# Designing a nanobody against a KOW domain-containing protein from Myxococcia

Target, possibly one domain of the protein: MLTYTPSEKERLLSLCPFQIGERVKFKSGHDLAGKQGTITRIRPSHLIRDKLLIAVDVDDVEDDFENFGYAEHLDRIESKQPPVQTT

Starting nanobody, numbered sequentially like the target: QVQLVESGGGLVRPGGSLRLSCAASGSTSGIFYMGWYRQAPGKQRELVARIFSDGDINYADSVKGRFTISRDNAKNAVYLQMNSLKPEDTAVYYCNALHMGPGTLSYWGQGTQVTVSS

The predicted pose of the binder on its target:
Amino acid sequence: MLTYTPSEKERLLSLCPFQIGERVKFKSGHDLAGKQGTITRIRPSHLIRDKLLIAVDVDDVEDDFENFGYAEHLDRIESKQPPVQTT
Amino acid sequence: QVQLVESGGGLVRPGGSLRLSCAASGSTSGIFYMGWYRQAPGKQRELVARIFSDGDINYADSVKGRFTISRDNAKNAVYLQMNSLKPEDTAVYYCNALHMGPGTLSYWGQGTQVTVSS
């Protein structure tokens, strides 16, 4: 299994095109292609050097369990929670 | 390519126990998690338990405290110890693995029937 120093983790996370809480859709080439969800976690891959594992809470499934992809498997879509304005 | 072979299903009385086994072969170094789904007649397939390559474990709420998933890394195998079985646990149980290489692909076993009946 691949391991990373704290500096390496920081650098990789800083390069991620996505953020936790963001709405995404799985692209073709992924088993979940066409499904949408919300990013819940991002961490360096222990399987492929210098890739980020992105956990997604997929819409409209009965279980509470996250599904996974890499950044190249995901497209950003509109936010599910619009900003709350306080006035 | 990953091949999954499960075994250990059968007929058992309520309150009984069964142990399911699943052995992975082929390109196993890319397996991110292995686990078990089940499907009862007329219902959607649901996750029962999964164990990640880093050792993390998830259980469905309906099986917590009754089922235990474990892994033998040397054999590339996972096991599901099912205790205190109920009629509601009756289903075909499928071994599943998520392989995260250049693509991300799920692999499935053939399924093994578990029947809990008086």
């Amino acid at each position: 299994m691949l391991t990373y120093t704290p500096s390496e983790k920081e650098r990789l996370l800083s390069l991620c095109p996505f953020q936790i809480g963001e709405r995404v859709k799985f692209k073709s080439g992924h088993d979940l292609a066409g499904k949408q969800g919300t990013i819940t976690r991002i961490r360096p891959s222990h399987l492929i050097r210098d890739k980020l594992l992105i956990a997604v809470d997929v819409d409209d499934v009965e279980d509470d369990f996250e599904n996974f992809g890499y950044a190249e498997h995901l497209d950003r879509i509109e936010s599910k929670q619009p900003p709350v304005q306080t006035t | 390519q990953v091949q999954l072979v499960e075994s250990g299903g059968g007929l058992v009385r309520p309150g009984g126990s069964l142990r399911l086994s699943c052995a992975a072969s082929g390109s196993t170094s890319g397996i991110f998690y292995m686990g078990w789904y089940r499907q009862a007649p007329g219902k959607q397939r649901e996750l029962v338990a999964r164990i990640f390559s880093d050792g993390d474990i998830n259980y469905a709420d309906s099986v917590k405290g009754r089922f235990t998933i474990s892994r033998d890394n040397a054999k590339n195998a996972v096991y599901l110890q099912m205790n205190s079985l109920k009629p509601e646990d009756t289903a075909v149980y499928y071994c599943n693995a998520l392989h995260m290489g250049p693509g991300t692909l799920s692999y499935w076993g053939q399924g093994t029937q578990v029947t809990v009946s008086s």

All structures and binding outcomes here come from computation, and none has been measured.

## CDR2 and the surface around target F68

Binder S53 in CDR2 hydrogen bonds to target H46, so what happens with S to Y at position 53? The variant ranks worse than the baseline, the best design so far, which here is the starting sequence. No reliable pose emerges. A small hydroxyl side chain probably reaches the histidine from a space too tight for a ring.

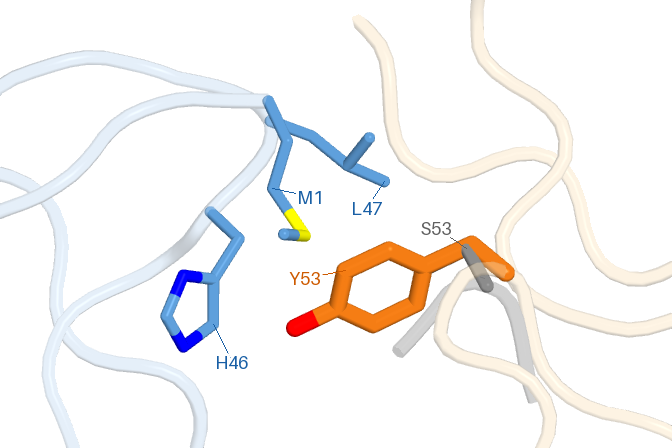
S to Y at position 53 near target M1, H46 and L47, with the old side chain gray, the new one orange and target residues blue. Each close-up shows one of several predicted models, with close polar atoms joined by dashes; a bond that most other predictions lack is treated as absent in the text.

In CDR3, binder M100 rests against target L53, F68, G69 and Y70, and its backbone hydrogen bonds to Y70. How does M to R at position 100 fare? The predicted effect is strongly negative, and the model cannot place the nanobody with confidence. Burying a charge in this largely nonpolar patch is likely to be costly.

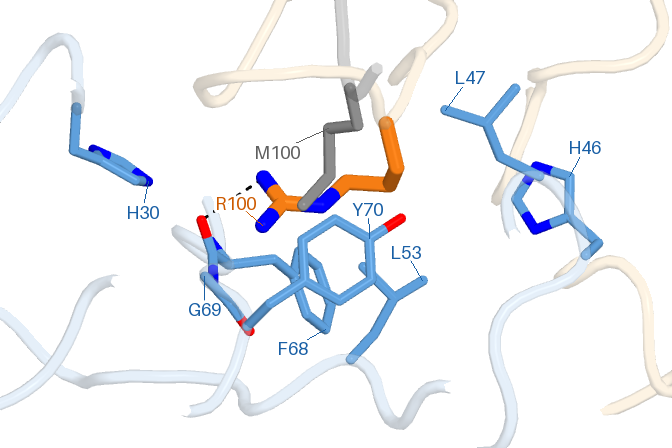
M to R at position 100, with target L53, F68, G69 and Y70 among its neighbors.

What if a round combines D to W at position 54, L to T at position 98 and S to Y at position 106? Binder D54 forms a salt bridge with target R43, L98 leans on target F68, and S106 hydrogen bonds to target D31 through backbone and side chain. Computed binding goes down sharply, leaving no trustworthy pose. Each edit alters a contacting side chain, so the damage cannot be assigned to any one.

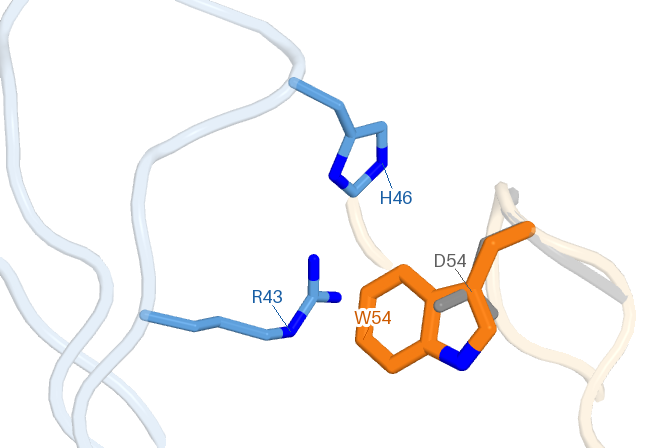
D to W at position 54, laid onto the baseline's pose beside target R43 and H46.

## CDR3 by target H30, and CDR2 by target F68

Binder T104 lies against target H30, pairs its backbone with that of D31 and hydrogen bonds to H73. What does T to L at position 104 do? It is predicted to be neutral, and the baseline stays. Leucine trades those contacts for packing on target L53, F68, G69, Y70 and H73, while binder M100 shifts from target F68 and G69 toward L47. The new packing may simply offset what is lost.

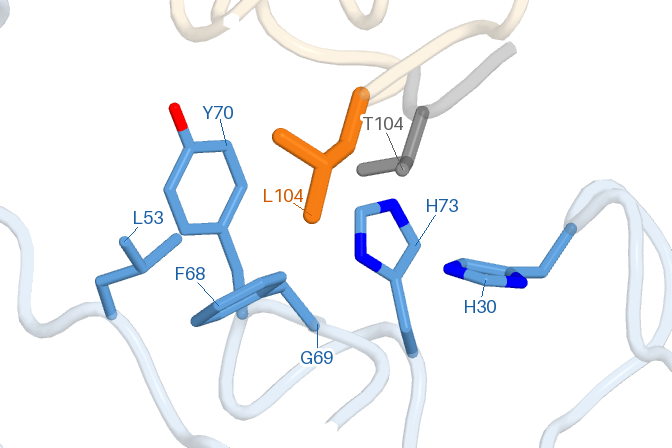
T to L at position 104 among target H30, L53, F68, G69, Y70 and H73.

How does the interface respond to F to W at position 52, where the binder's CDR2 ring meets target F68? The design ranks far worse and has no dependable pose. Both side chains are aromatic, so the likely trouble is the size and shape of the indole.

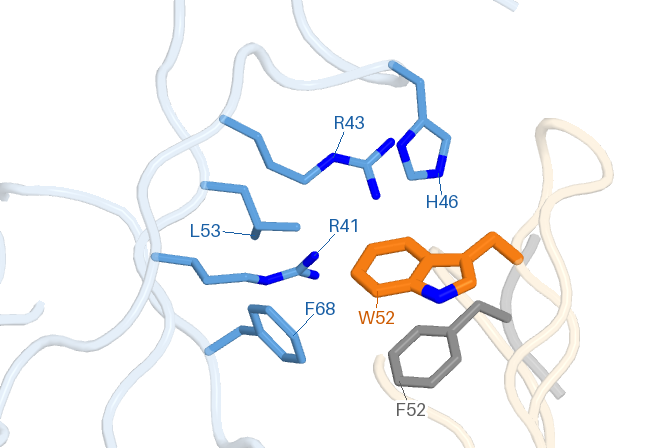
F to W at position 52 near target R43, H46, L53 and F68.

And what of T to V at position 104, the binder threonine that touches target H30, D31 and H73? The modelled interface improves, and this design becomes the baseline. Valine gives up the hydrogen bond to H73 but keeps the H30 contact and pairs its backbone with both G29 and D31 of the target. Binder L105 now reaches target D31, while L98 eases off target F68. With threonine's branched shape and a methyl replacing the hydroxyl, valine probably seats the loop more snugly.

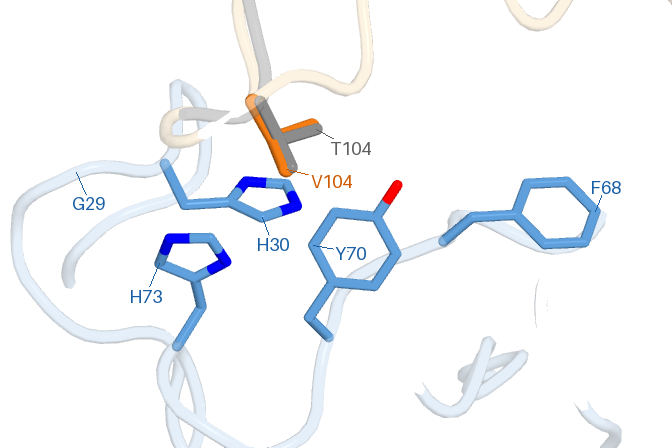
T to V at position 104, with target G29, H30, F68, Y70 and H73.

## Target F65 and the G29 to D31 loop

Binder N58 in CDR2 sits against target F65. What follows from N to I at position 58? Computed binding goes down, so asparagine stays. Isoleucine still packs on F65, and the contacts do not explain the loss. A nonpolar partner for an aromatic ring is no guarantee of a gain.

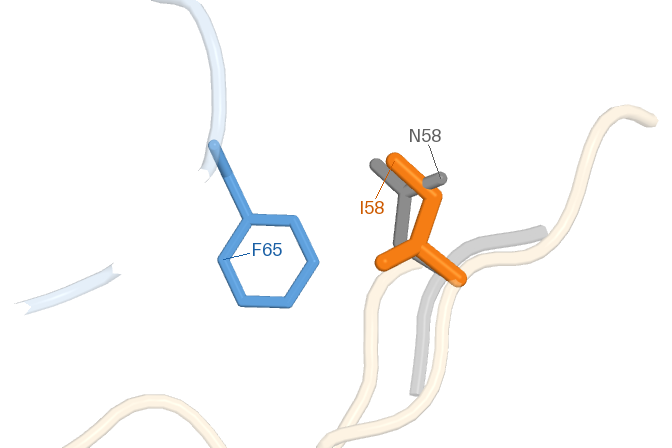
N to I at position 58 beside target F65.

How does N to K at position 58 change that same contact with target F65? This edit also ranks worse than the baseline. Lysine only grazes the ring, and binder M100 loses its backbone hydrogen bond to target Y70. Since isoleucine fell short too, the compact amide may fit here in a way that neither replacement copies.

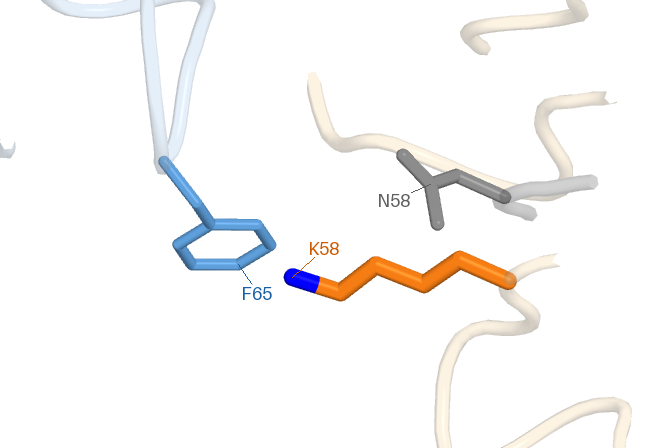
N to K at position 58 beside target F65.

Binder V104 packs against target H30 and makes backbone hydrogen bonds with G29 and D31. What is the effect of V to Y at position 104? It is predicted to be deleterious. Tyrosine touches target H30 and D31, but the backbone pairing disappears, as do binder P102's hydrogen bond to target H73 and L105's contact with target D31. The ring seems to push CDR3 out of register.

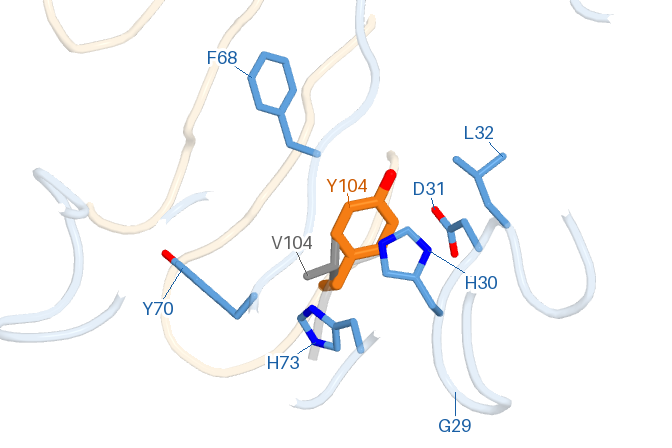
V to Y at position 104, with target G29, H30, D31 and H73 among the residues drawn.

## CDR1 and target L47

In CDR1, binder F32 contacts target H46, L47, L53 and F68. What comes of F to L at position 32? The modelled interface improves greatly, and the edit joins the baseline. Leucine keeps L47, L53 and F68 while releasing H46. Binder M100 picks up target L47, losing target L53 and the hydrogen bond to Y70. The contacts alone do not account for so large a gain, but a smaller nonpolar side chain may relieve crowding.

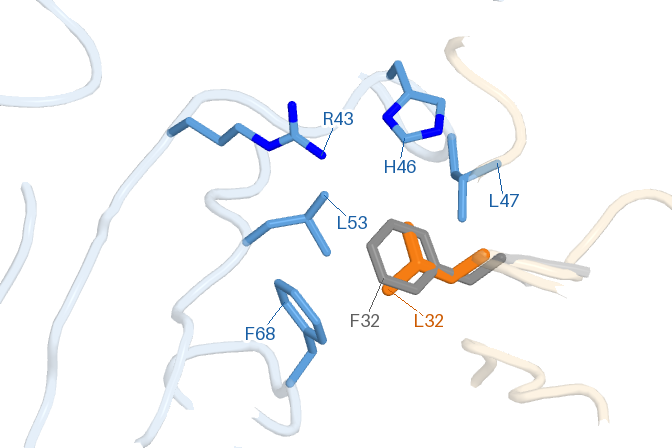
F to L at position 32 among target R43, H46, L47, L53 and F68.

Binder G30 only brushes target L47, so what does G to F at position 30 bring? The rank is essentially unchanged, and glycine stays. The ring reaches target I48, and binder M100 recovers target L53 and its bond to Y70. However, binder L32 loses target L53, M100 loses target L47 and V104 loses target H73. These exchanges appear to cancel.

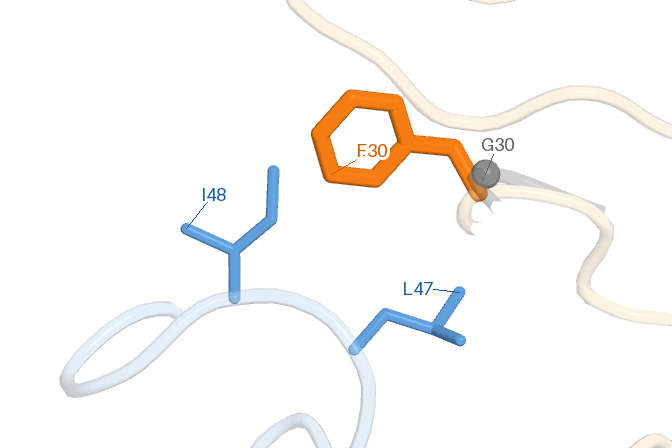
G to F at position 30 beside target L47 and I48.

What about S to E at position 29, another binder site with only a glancing contact to target L47? The predicted effect is negligible, and the edit is set aside. Glutamate stays just as peripheral, probably leaving its charge in solvent.

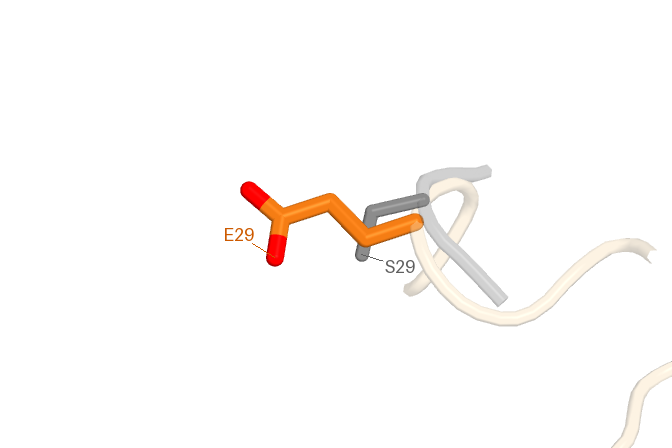
S to E at position 29, with no target residue close enough to draw.

## The flanks of the binding loops

How does a round go that joins S to E at position 29, D to G at position 56 and G to L at position 103? In the baseline, binder S29 skims target L47, D56 has a salt bridge with target R43, and G103 hardly reaches target G29 and H73. Computed binding goes up, and all three edits are carried forward.

Binder E29 remains marginal, G56 has no lasting target contact, L103 packs on target G29, and G101 gains a backbone hydrogen bond to target H73. Because E29 was neutral alone, the gain plausibly comes from the other edits, which cannot be separated.

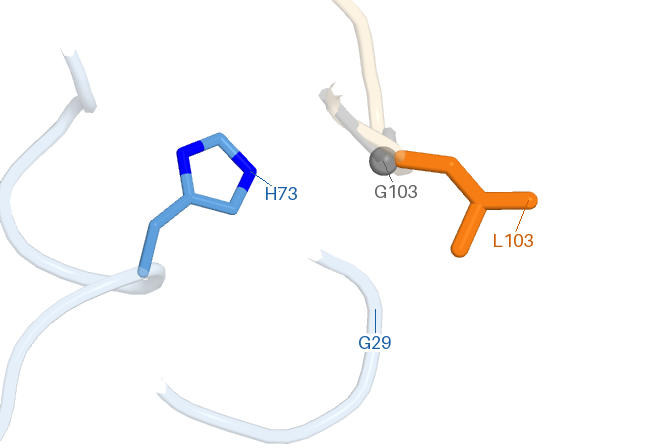
G to L at position 103 beside target G29 and H73.

Binder Y59 lies at the fringe of target F65. Does Y to I at position 59 matter? The design ranks about level with the baseline, which is kept. Isoleucine makes equally little contact, suggesting that this side chain contributes little to the interface.

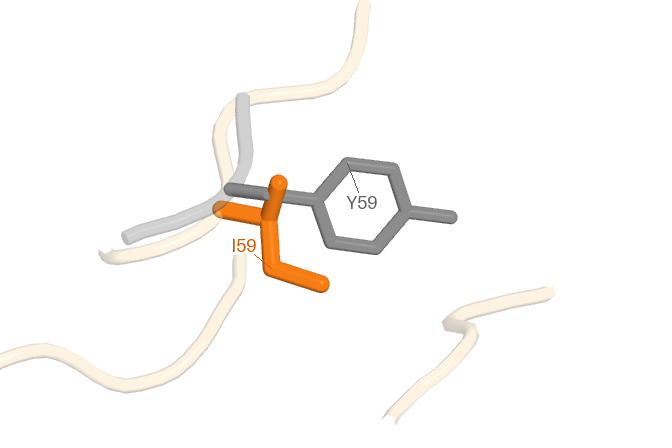
Y to I at position 59, with no target residue near enough to show.

Binder V104 now touches target H30 and H73 while pairing with the backbone of G29 and D31. What happens with V to F at position 104? The modelled interface deteriorates severely, with no credible pose. As with tyrosine, an aromatic ring is probably too bulky to let the backbones meet.

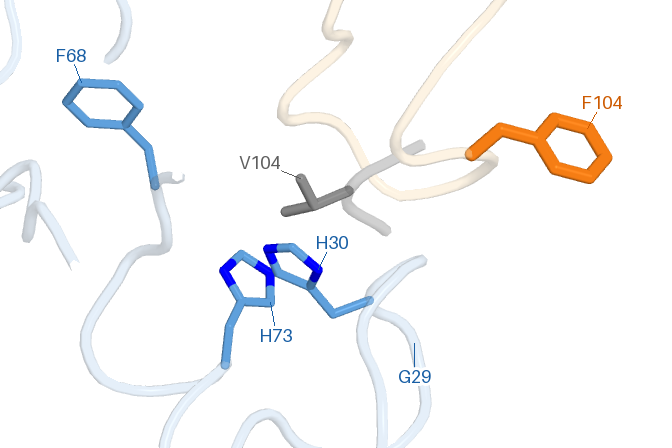
V to F at position 104, laid onto the baseline's pose with target G29, H30, F68 and H73.

What results from F to W at position 52, D to A at position 54 and G to S at position 101 together? Binder F52 rests on target F68, D54 bridges to target R43 and touches M1 and H46, and the G101 backbone bonds to target H73. The predicted effect is heavily negative, and the pose becomes uncertain. W52 was very harmful alone and could suffice to explain this, so little can be concluded about the other edits.

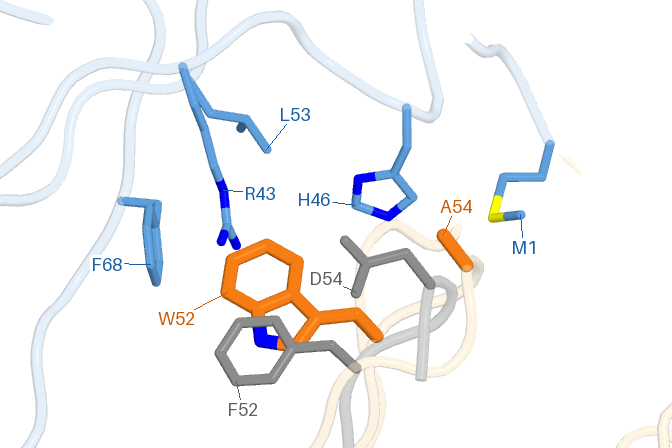
D to A at position 54 and F to W at position 52, with target M1, R43, H46, L53 and F68.

## Along target F65 to F68

How does Y to H at position 59 affect the binder's faint contact with target F65? It is predicted to be neutral, so tyrosine remains. Histidine scarcely meets F65 either, which fits a position tolerant of varied chemistry.

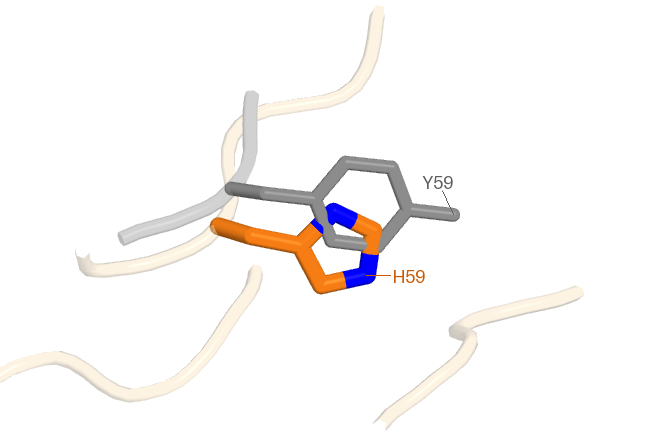
Y to H at position 59, with no target residue within drawing range.

Binder R50 in CDR2 hydrogen bonds to the backbone of target E66. What does R to H at position 50 change? The variant ranks worse. Histidine settles against target F65, and the hydrogen bond is gone. It probably lacks arginine's reach, and the new packing does not appear to compensate.

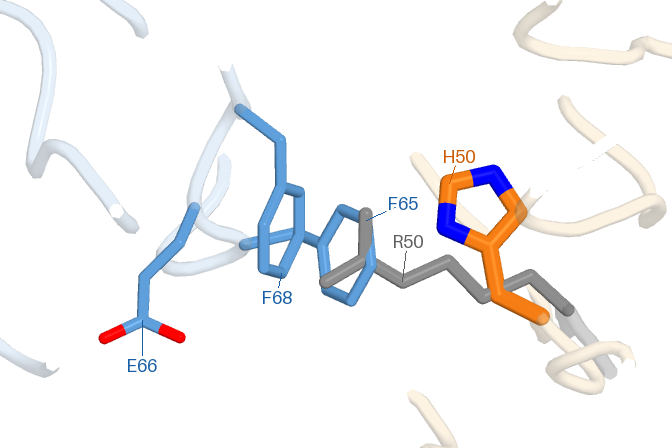
R to H at position 50 near target F65, E66 and F68.

What happens when D to W at position 54 comes with N to R at position 58 and L to N at position 98? Binder D54 has its salt bridge to target R43 and touches M1 and H46, N58 sits on target F65, and L98 lightly meets target N67 and F68. Computed binding goes down steeply, and the baseline stands.

Binder W54 packs on target R43, H46 and F68 without a salt bridge, R58 stays on target F65, and N98 just reaches target D31. Binder R50 gains target F65, while Y33 loses target F68. The missing charge pair is a plausible cause, though no edit is isolated.

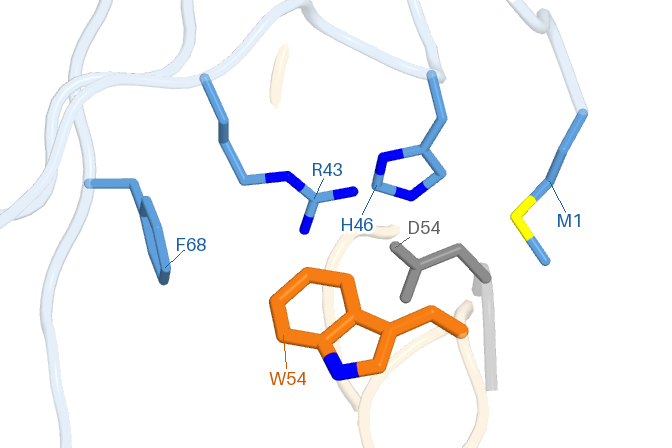
D to W at position 54 among target M1, R43, H46 and F68.

## What this target wants from a binder

The best design overall carries S to E at position 29, F to L at position 32, D to G at position 56, G to L at position 103 and T to V at position 104. It ranks far better than the start, with a confidently predicted interface.

Its sequence: QVQLVESGGGLVRPGGSLRLSCAASGSTEGILYMGWYRQAPGKQRELVARIFSDGGINYADSVKGRFTISRDNAKNAVYLQMNSLKPEDTAVYYCNALHMGPLVLSYWGQGTQVTVSS

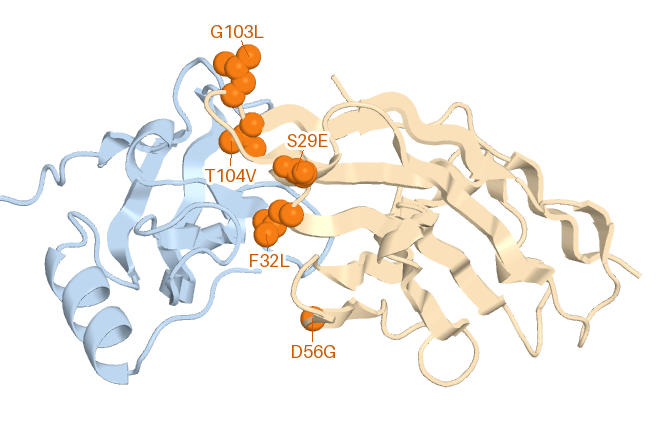
The whole final complex, with the target pale blue, the binder pale orange and side chains that differ from the start as orange spheres.

The predictions favor nonpolar side chains of well-matched size around target L47, L53, F68 and Y70. Binder L32, Y33, F52 and M100 cover this patch, with leucine preferred to phenylalanine at 32. Tryptophan at 52 and arginine at 100 are best avoided.

Along target G29 to D31 and H73, they favor a CDR3 that can hydrogen bond through its backbone, as binder G101, P102, V104 and S106 do. Position 104 does best with compact valine and poorly with aromatics. Leucine at 103 adds packing, though its benefit is untested alone.

In CDR2, the models favor keeping small S53 for target H46, long R50 for the target E66 backbone, and N58 beside target F65, which the binder's framework L47 also contacts. Retaining acidic D54 for target R43 looks prudent, although it was only changed alongside other edits. Binder positions 29, 30 and 59 tolerate the substitutions tried, with no predicted gain on their own.